The binder covered two stretches of the cell division protein ZapA from Burkholderiales: a long helix near the C-terminus, where isoleucines formed a greasy stripe among charged residues, and a more polar patch made of an earlier helix and the neighbouring strand. All structures and outcomes here were computed, so statements about binding are a model's predictions, not measurements.

Target sequence: MEQIDVRILDREYRLAVSPDQRERLLEAVSMVDGRMRALRDSGRVAGIDRIAVMAALQLANELLGAPAAGAGTTTTGDIIRRIRSIKEEIDAEIERQERLF

Starting binder sequence: GAIFRIRFIATPLDPKRPARIFTAIIRALPSGNFRILSAYYRDAGSDNYEPAPGAGAELSDRELARYLKRELRRLRRKDPSRVRSPVELLRAPQ

Co-folded model of the target and the binder:
């Protein structure tokens, strides 16, 4: 276990993490911080404690609202194909830019 | 819905500068669109990050491609670099 310092809404937190989970933790920090910043910037919520609760509720609501596997493997396969198509478009753009110079 | 992580890893031609990484976490929605759950930039080896625009946005396929191209251009604007664009399927939440 190691400890890292992270920032959420400009406050520092010291978190314990195993080395193999460090990257996952930093991604989670970014997700939470982004939501808290959006809530603060909206002006509808004041106080870091209320902002944190609202951010947690938003995340919980998204988790509970995720569709069960009932949409099926067909829907998942369609989504993977669509993401692959978008990635191919992005890769072509990267290659095109590199060839220009 | 399914959740994907899309990254742009820009490695500067100057070996003294760190790679700059864009990350977007994207959920497929029942509407058929995608939602950006999180988006940010970070230098490799740093714990600092910089929010990217677009968190919370719901985008069609075309709009998502346009968004990603815009962030790719932003990532490359300051430094000549080579870019890789890995995509990973994360677990769908239960």
């Amino acid at each position: 276990m190691e400890q890292i310092d992270v920032r959420i809404l400009d406050r520092e937190y010291r978190l314990a993490v195993s080395p193999d989970q460090r990257e996952r933790l930093l991604e989670a920090v970014s997700m939470v911080d982004g939501r808290m910043r959006a809530l603060r910037d909206s002006g509808r919520v004041a106080g870091i404690d209320r902002i944190a609760v609202m951010a947690a509720l938003q995340l919980a609501n998204e988790l509970l609202g995720a569709p069960a596997a009932g949409a099926g493997t067909t829907t998942t396969g369609d989504i993977i194909r669509r993401i692959r198509s978008i990635k191919e478009e992005i890769d072509a753009e990267i290659e095109r830019q590199e060839r220009l110079f | 819905g399914a959740i994907f992580r899309i990254r742009f890893i820009a490695t500067p031609l100057d070996p003294k500068r760190p790679a700059r990484i864009f990350t977007a976490i994207i959920r497929a929605l029942p509407s058929g669109n995608f939602r950006i759950l999180s988006a940010y930039y970070r230098d490799a080896g740093s714990d600092n990050y910089e929010p990217a625009p677009g968190a919370g946005a719901e985008l069609s396929d075309r709009e998502l491609a346009r968004y990603l191209k815009r962030e790719l251009r932003r990532l490359r604007r300051k430094d000549p670099s080579r870019v890789r664009s890995p995509v990973e399927l994360l677990r769908a939440p239960q």

At the start, the binder's F4, F8, F34, L64, L68 and L72 lay along the stripe of target I79, I83, I86, I90 and I94. On the polar patch, binder R5, R7 and R42 paired with target E23 and E27. Each mutant was compared with the reference, the best design up to that point. Substitutions always refer to the binder.

The first mutant was G32M+Y49F. The backbone of G32 hydrogen-bonded to target R82, while the loop residue Y49 bonded to the backbone of target R7 and rested on S30. The predicted binding outlook was neutral, and the starting design remained the reference. M32 kept the backbone bond, which needs no particular side chain. F49, lacking the hydroxyl, lost its bond and leaned on target L26, so nonpolar contact may have compensated.

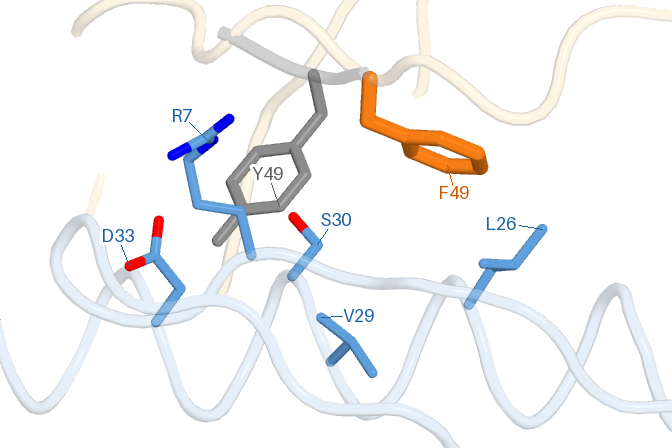
Y49F near target R7, L26 and S30, with the old side chain in gray, the new one in orange and target residues in blue. These views use one predicted model apiece and draw its polar contacts as dashes; the description keeps to bonds found in a majority of the models.

D61L+K69E altered two charges on the binder's helix. D61 had formed a salt bridge with target R82 and touched I86, and K69 had bridged to E89 and touched I90. The pair was likely a setback and was dropped. The model could not place this mutant reliably. Losing both bridges and setting a carboxylate near target E89 was a plausible cause, though the two effects could not be separated.

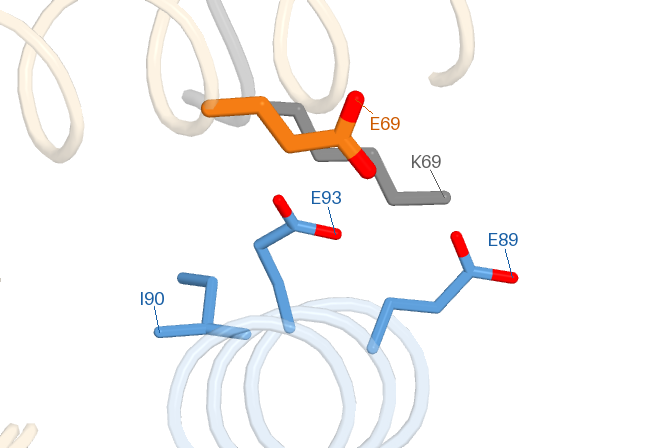
K69E beside target E89, I90 and E93.

In D47H+L64S, the substitutions replaced a loop aspartate paired with target R22 and a helix leucine lying against target I86. Predicted affinity was at parity with the reference, which stayed. The binding geometry was uncertain, however, so this was weak evidence that either contact was dispensable.

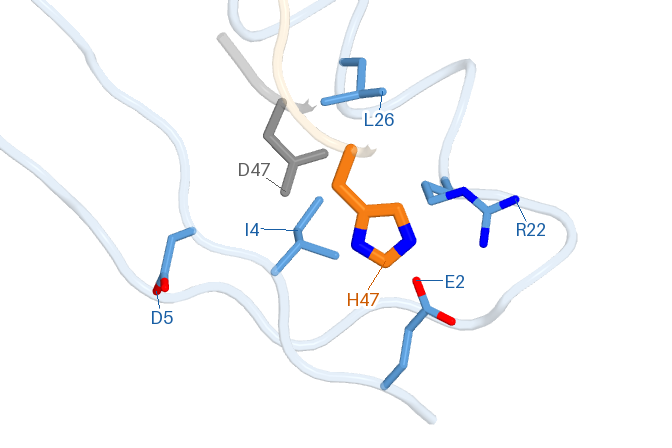
D47H near target I4, R22 and L26.

D47W+L72H put a larger ring in place of the same aspartate and replaced the leucine that covered target I94. The predicted effect was that binding became neither stronger nor weaker, and neither change was kept. Again there was no dependable placement, and so no contacts to explain the result.

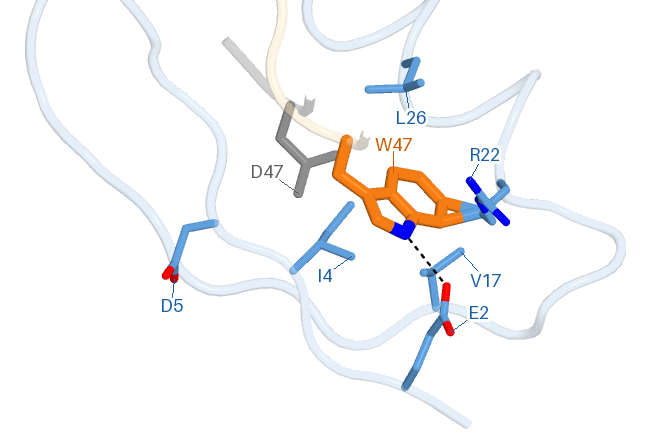
D47W near target I4, V17, R22 and L26.

L64K+P93L changed the leucine on target I86 and a loop proline with no lasting target contact. For binding to the target, it was predicted to be harmful, and it was discarded. The complex was poorly defined. A charge on the isoleucine stripe could have cost more than the small, neutral serine tried earlier, but the loss of the proline might also have mattered.

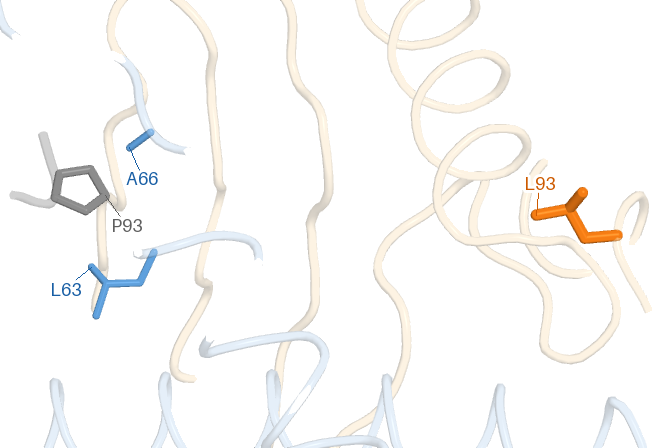
P93L, with the mutant laid onto the earlier design's pose, near target L63 and A66.

I6F was a single substitution in the binder's first strand, where the isoleucine had no steady partner on the target. The computed binding call was an improvement, and this mutant became the reference. The phenylalanine reached target I83 and I86. Its longer, flat side chain apparently spanned a gap that isoleucine could not, covering more of the nonpolar stripe.

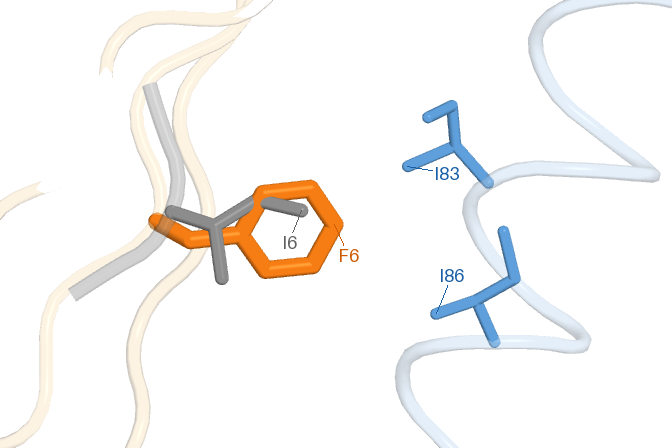
I6F with target I83 and I86.

L37F enlarged a third-strand residue that sat against target M31. Its modelled binding outlook was neutral, so leucine stayed. The ring touched R35 and E62 as well as M31, but binder S38 lost its packing with M31 and binder Y49 slipped off S30. Contact seemed to have been redistributed with little net benefit.

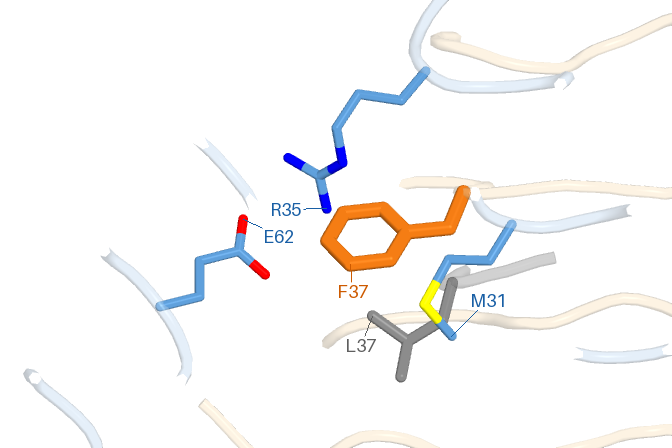
L37F with target M31, R35 and E62.

A28I+R42I involved a strand alanine against target I79 and an arginine that, in this reference, only grazed target L26. It was likely a wash and was not carried forward. I28 still met I79, and I42 merely brushed R22 and L26. The extra nonpolar bulk evidently found little new surface to cover.

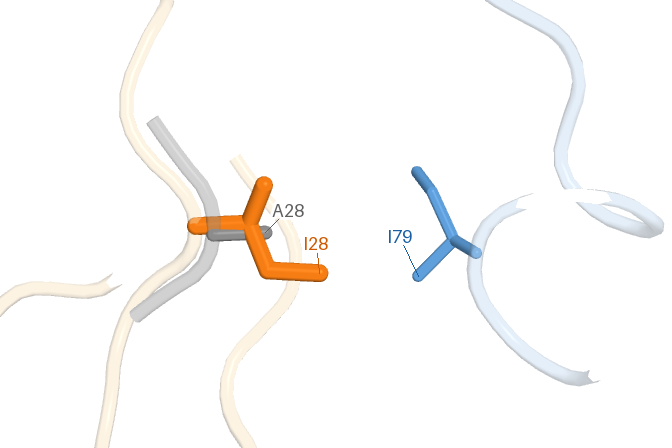
A28I beside target I79, with the old binder laid onto the new pose.

R7S+R73K removed a strand arginine's salt bridge to target E23 and shortened a helix arginine that skimmed target E93 and Q97. The prediction was parity in affinity, leaving the reference in place. Neither new residue held a steady contact. The E23 bridge may have been worth little, as is common for charge pairs exposed to water.

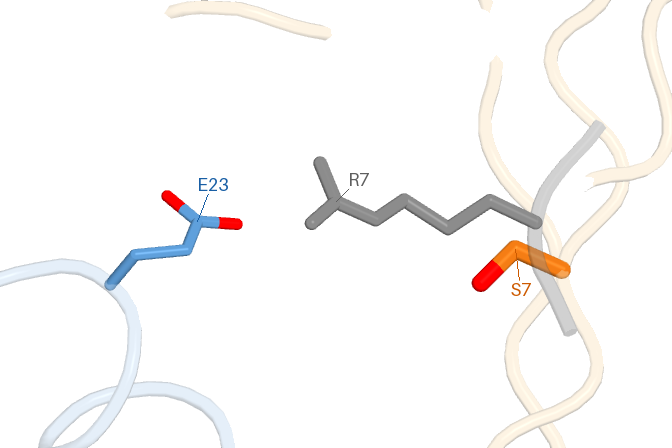
R7S near target E23.

Y40I+A65L made one side chain smaller and another larger. Y40 lay across target E27 and S30, while A65, on the binder's helix, scarcely reached I86, E89 and I90. The predicted effect was stronger binding, and both substitutions entered the reference. L65 settled against E89 and I90, whereas I40 made only light contact with L26 and S30. Elsewhere, binder R42 bridged to target E23 and binder V83 gained a backbone bond to target E98. Filling space beside the stripe was an attractive explanation, but neither substitution was tested alone.

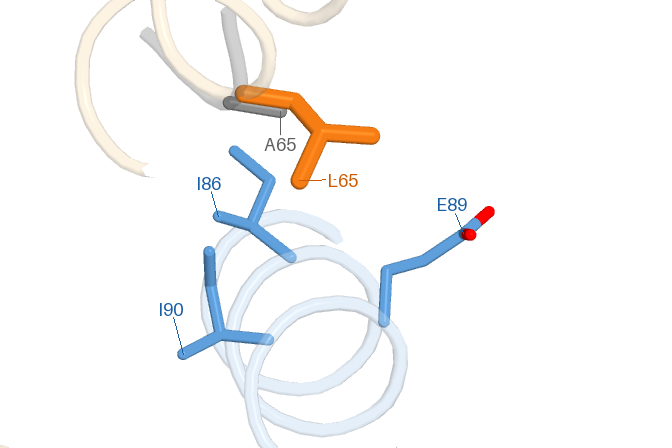
A65L with target I86, E89 and I90.

D61Q+S85Y replaced the aspartate bridging to target R82 and a loop serine hydrogen-bonded to target K87 and D91. It was expected to harm binding and was set aside. Q61 kept a hydrogen bond to R82 without the charge pairing, and Y85 spread over K87, I90 and I94 but lost the serine's bonds. Binder F6 and L64 both came away from target I86. The weaker link to R82 or a shift forced by the bulky ring could have been responsible.

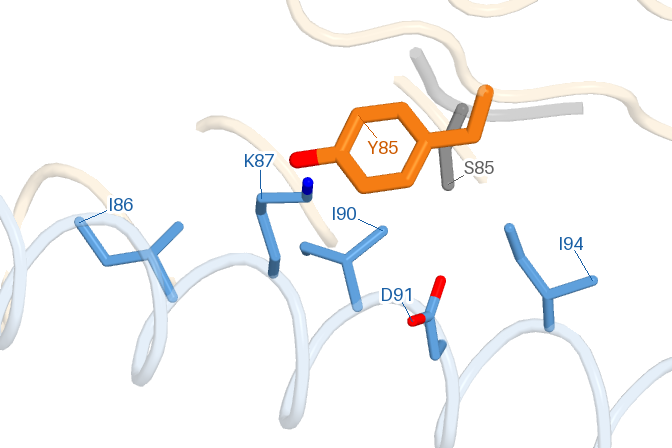
S85Y with target K87, I90, D91 and I94.

D47G+R76S trimmed the aspartate paired with target R22 and a helix arginine hydrogen-bonded to target Q97. The computed call was unchanged binding, and the reference stood. Both small residues stayed only loosely in touch with those partners, suggesting that these polar contacts, at opposite ends of the interface, contributed little.

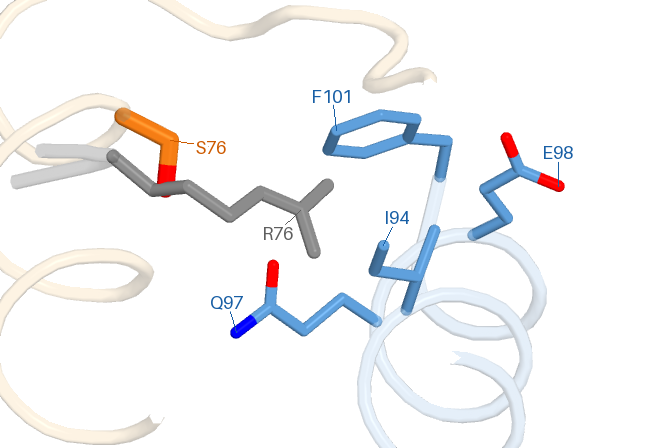
R76S near target I94, Q97, E98 and F101.

D47T changed the partner of target R22 on its own. The expected binding outlook was neutral, and it was not adopted here. Threonine gave up the salt bridge but lay against target R22 and I4. Like the earlier substitutions at this position, it suggested that the negative charge was optional.

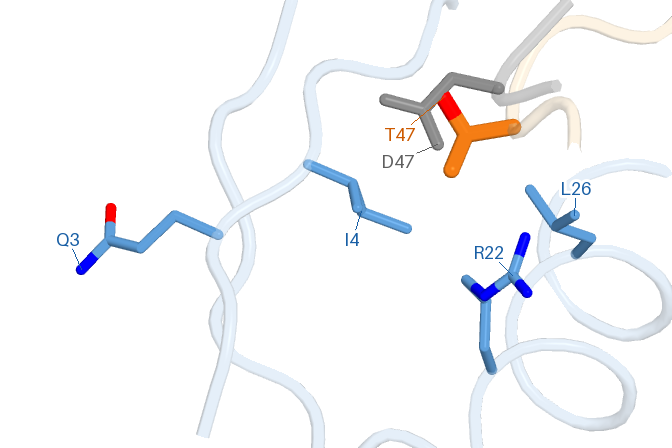
D47T with target I4, R22 and L26.

S38A+D47T combined that threonine, again replacing the bridge to R22, with the removal of a strand hydroxyl bonded to target S30. It was likely an improvement and became the reference. A38 nestled against S30 and M31, T47 touched target I4, and binder I40 closed onto target L26. Since D47T alone had been neutral on the same background, S38A probably made the difference, by itself or in concert with it. A methyl group may have suited this close fit better than a hydroxyl that had to shed water.

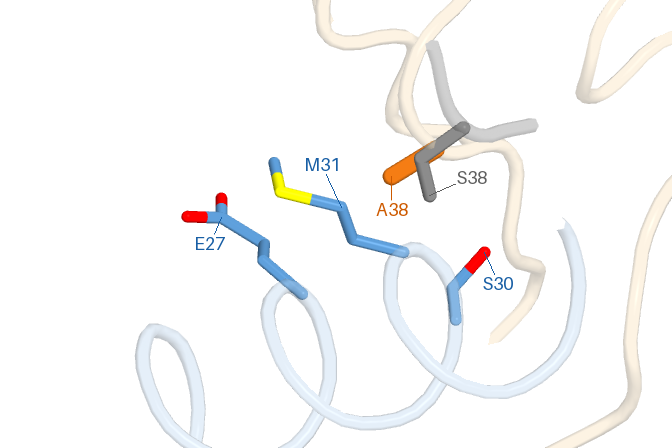
S38A with target E27, S30 and M31.

K69N+R76S removed two positive charges from the binder's helix. K69 by then only skirted target E89, I90 and E93, while R76 bonded to Q97 and touched F101. Predicted affinity was level with the reference, and neither was kept. N69 remained peripheral, and S76 still hydrogen-bonded to Q97. Tolerance of a neutral residue at 69 hinted that the earlier D61L+K69E setback came from the reversed charge or from position 61.

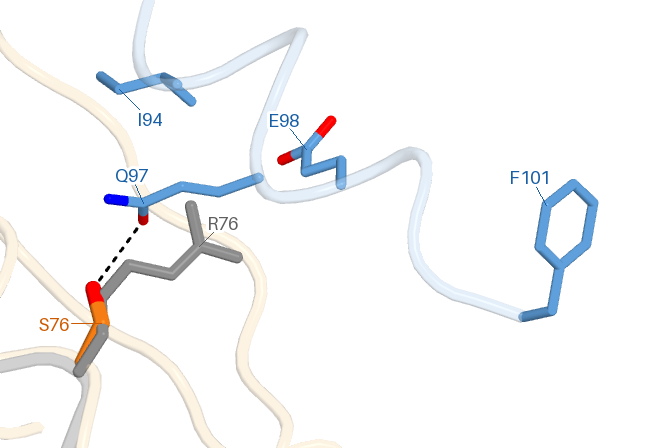
R76S beside target Q97, E98 and F101.

A55V+S85M changed two loop residues: an alanine with no stable target contact and the serine bonded to target K87 and D91. The modelled effect was tighter binding, and both were carried forward. V55 lightly touched target S30 and G34. M85 lost the side-chain hydrogen bonds but kept the backbone bond to K87 and lay along K87 and I90. Binder R76 also gained a salt bridge to target E98, while F6 left I86. Flexible methionine may have fitted where rigid tyrosine had not, although each came with a different second substitution, so the credit remained shared.

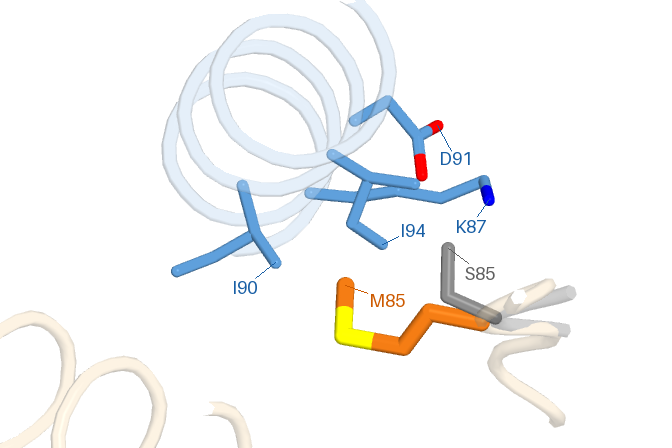
S85M with target K87, I90, D91 and I94.

R5K+R91K exchanged two strand arginines for lysines. R5 lay against target E27 and formed a salt bridge with it, and R91 just reached target L63. The exchange was predicted to be inconsequential, and the arginines stayed. K5 preserved the bridge and K91 had no regular contact, so either cation seemed adequate opposite E27.

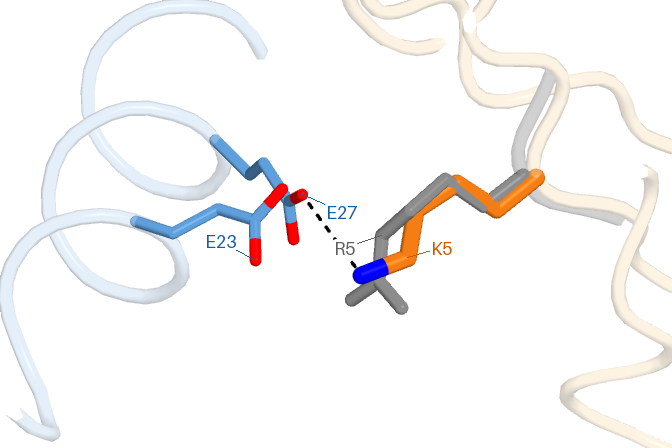
R5K with target E23 and E27.

R42E+Y49I acted on the polar patch. R42 bridged to target E23 while sitting near the like charge of R22, and Y49 covered target V6 and L26 and bonded to the backbone of R7. The computed call was greatly weakened binding, and the mutant was rejected. E42 found a salt bridge with R22, but I49 retained only L26. Earlier mutants carrying R42I or Y49F had been neutral, which pointed to the loss of the aromatic ring, an acid placed near E23, or both.

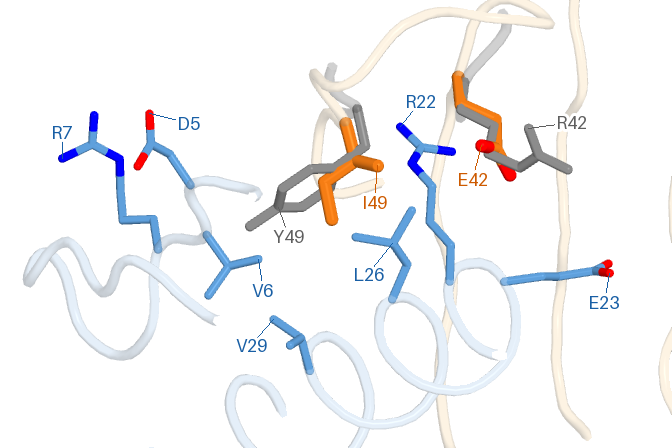
Y49I and R42E with target V6, R7, R22, E23 and L26.

A92L enlarged a loop residue near the binder's C-terminus that had no persistent target contact. Its predicted binding outlook was neutral, and it was not kept. The leucine only brushed target T76, probably too little contact to matter.

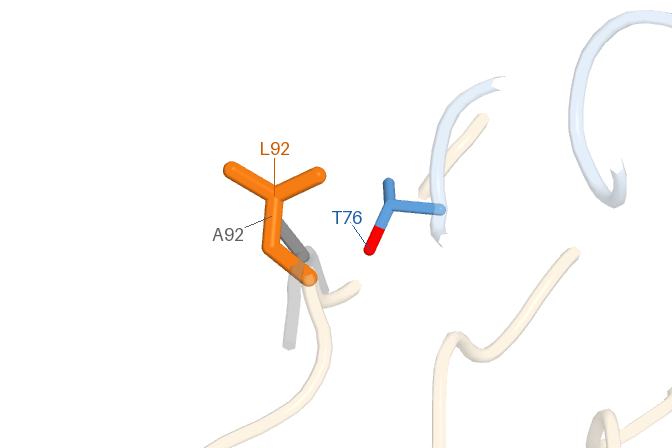
A92L near target T76.

The best design overall was the reference established by A55V+S85M, carrying I6F+S38A+Y40I+D47T+A55V+A65L+S85M. It was predicted to bind far better than the starting design, with a confidently modelled interface.

Final binder sequence: GAIFRFRFIATPLDPKRPARIFTAIIRALPSGNFRILAAIYRDAGSTNYEPAPGVGAELSDRELLRYLKRELRRLRRKDPSRVRMPVELLRAPQ

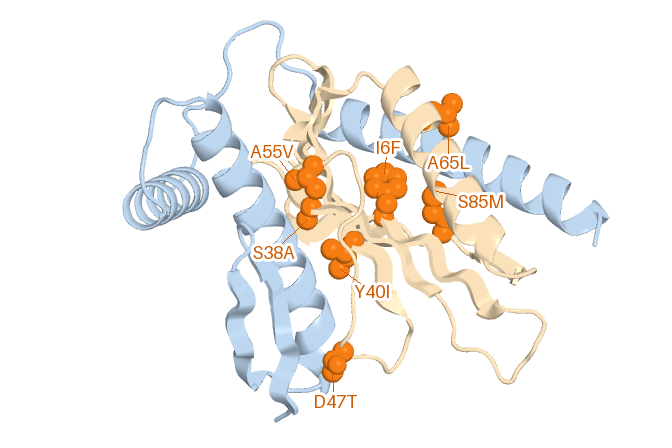
The final complex, with the target in pale blue, the binder in pale orange and side chains that differ from the start as orange spheres.

The predictions favored, above all, nonpolar coverage of the target's isoleucine stripe. Binder F4, F6 and F34 supplied aromatic rings around target I83, and L64, L65, L68 and L72 followed I86, I90 and I94, with M85 alongside K87 and I90. Phenylalanine at 6 was the only gain shown by a lone substitution. On the other patch, the favored design had a small alanine at 38 against target S30 and M31, isoleucine at 40 on L26, and an aromatic ring at 49 over V6 and L26. It retained aspartate at 61 opposite target R82 and a positive charge at 5 opposite E27, whereas the polar contacts of binder positions 7, 47 and 76 appeared replaceable.

The changes to avoid, each seen only as part of a pair, were replacing D61, putting lysine at 64 on the stripe, placing acids at 42 or 69 near target glutamates, installing tyrosine at 85 and removing the ring at 49. Added bulk at 28, 37 or 92 brought no predicted benefit.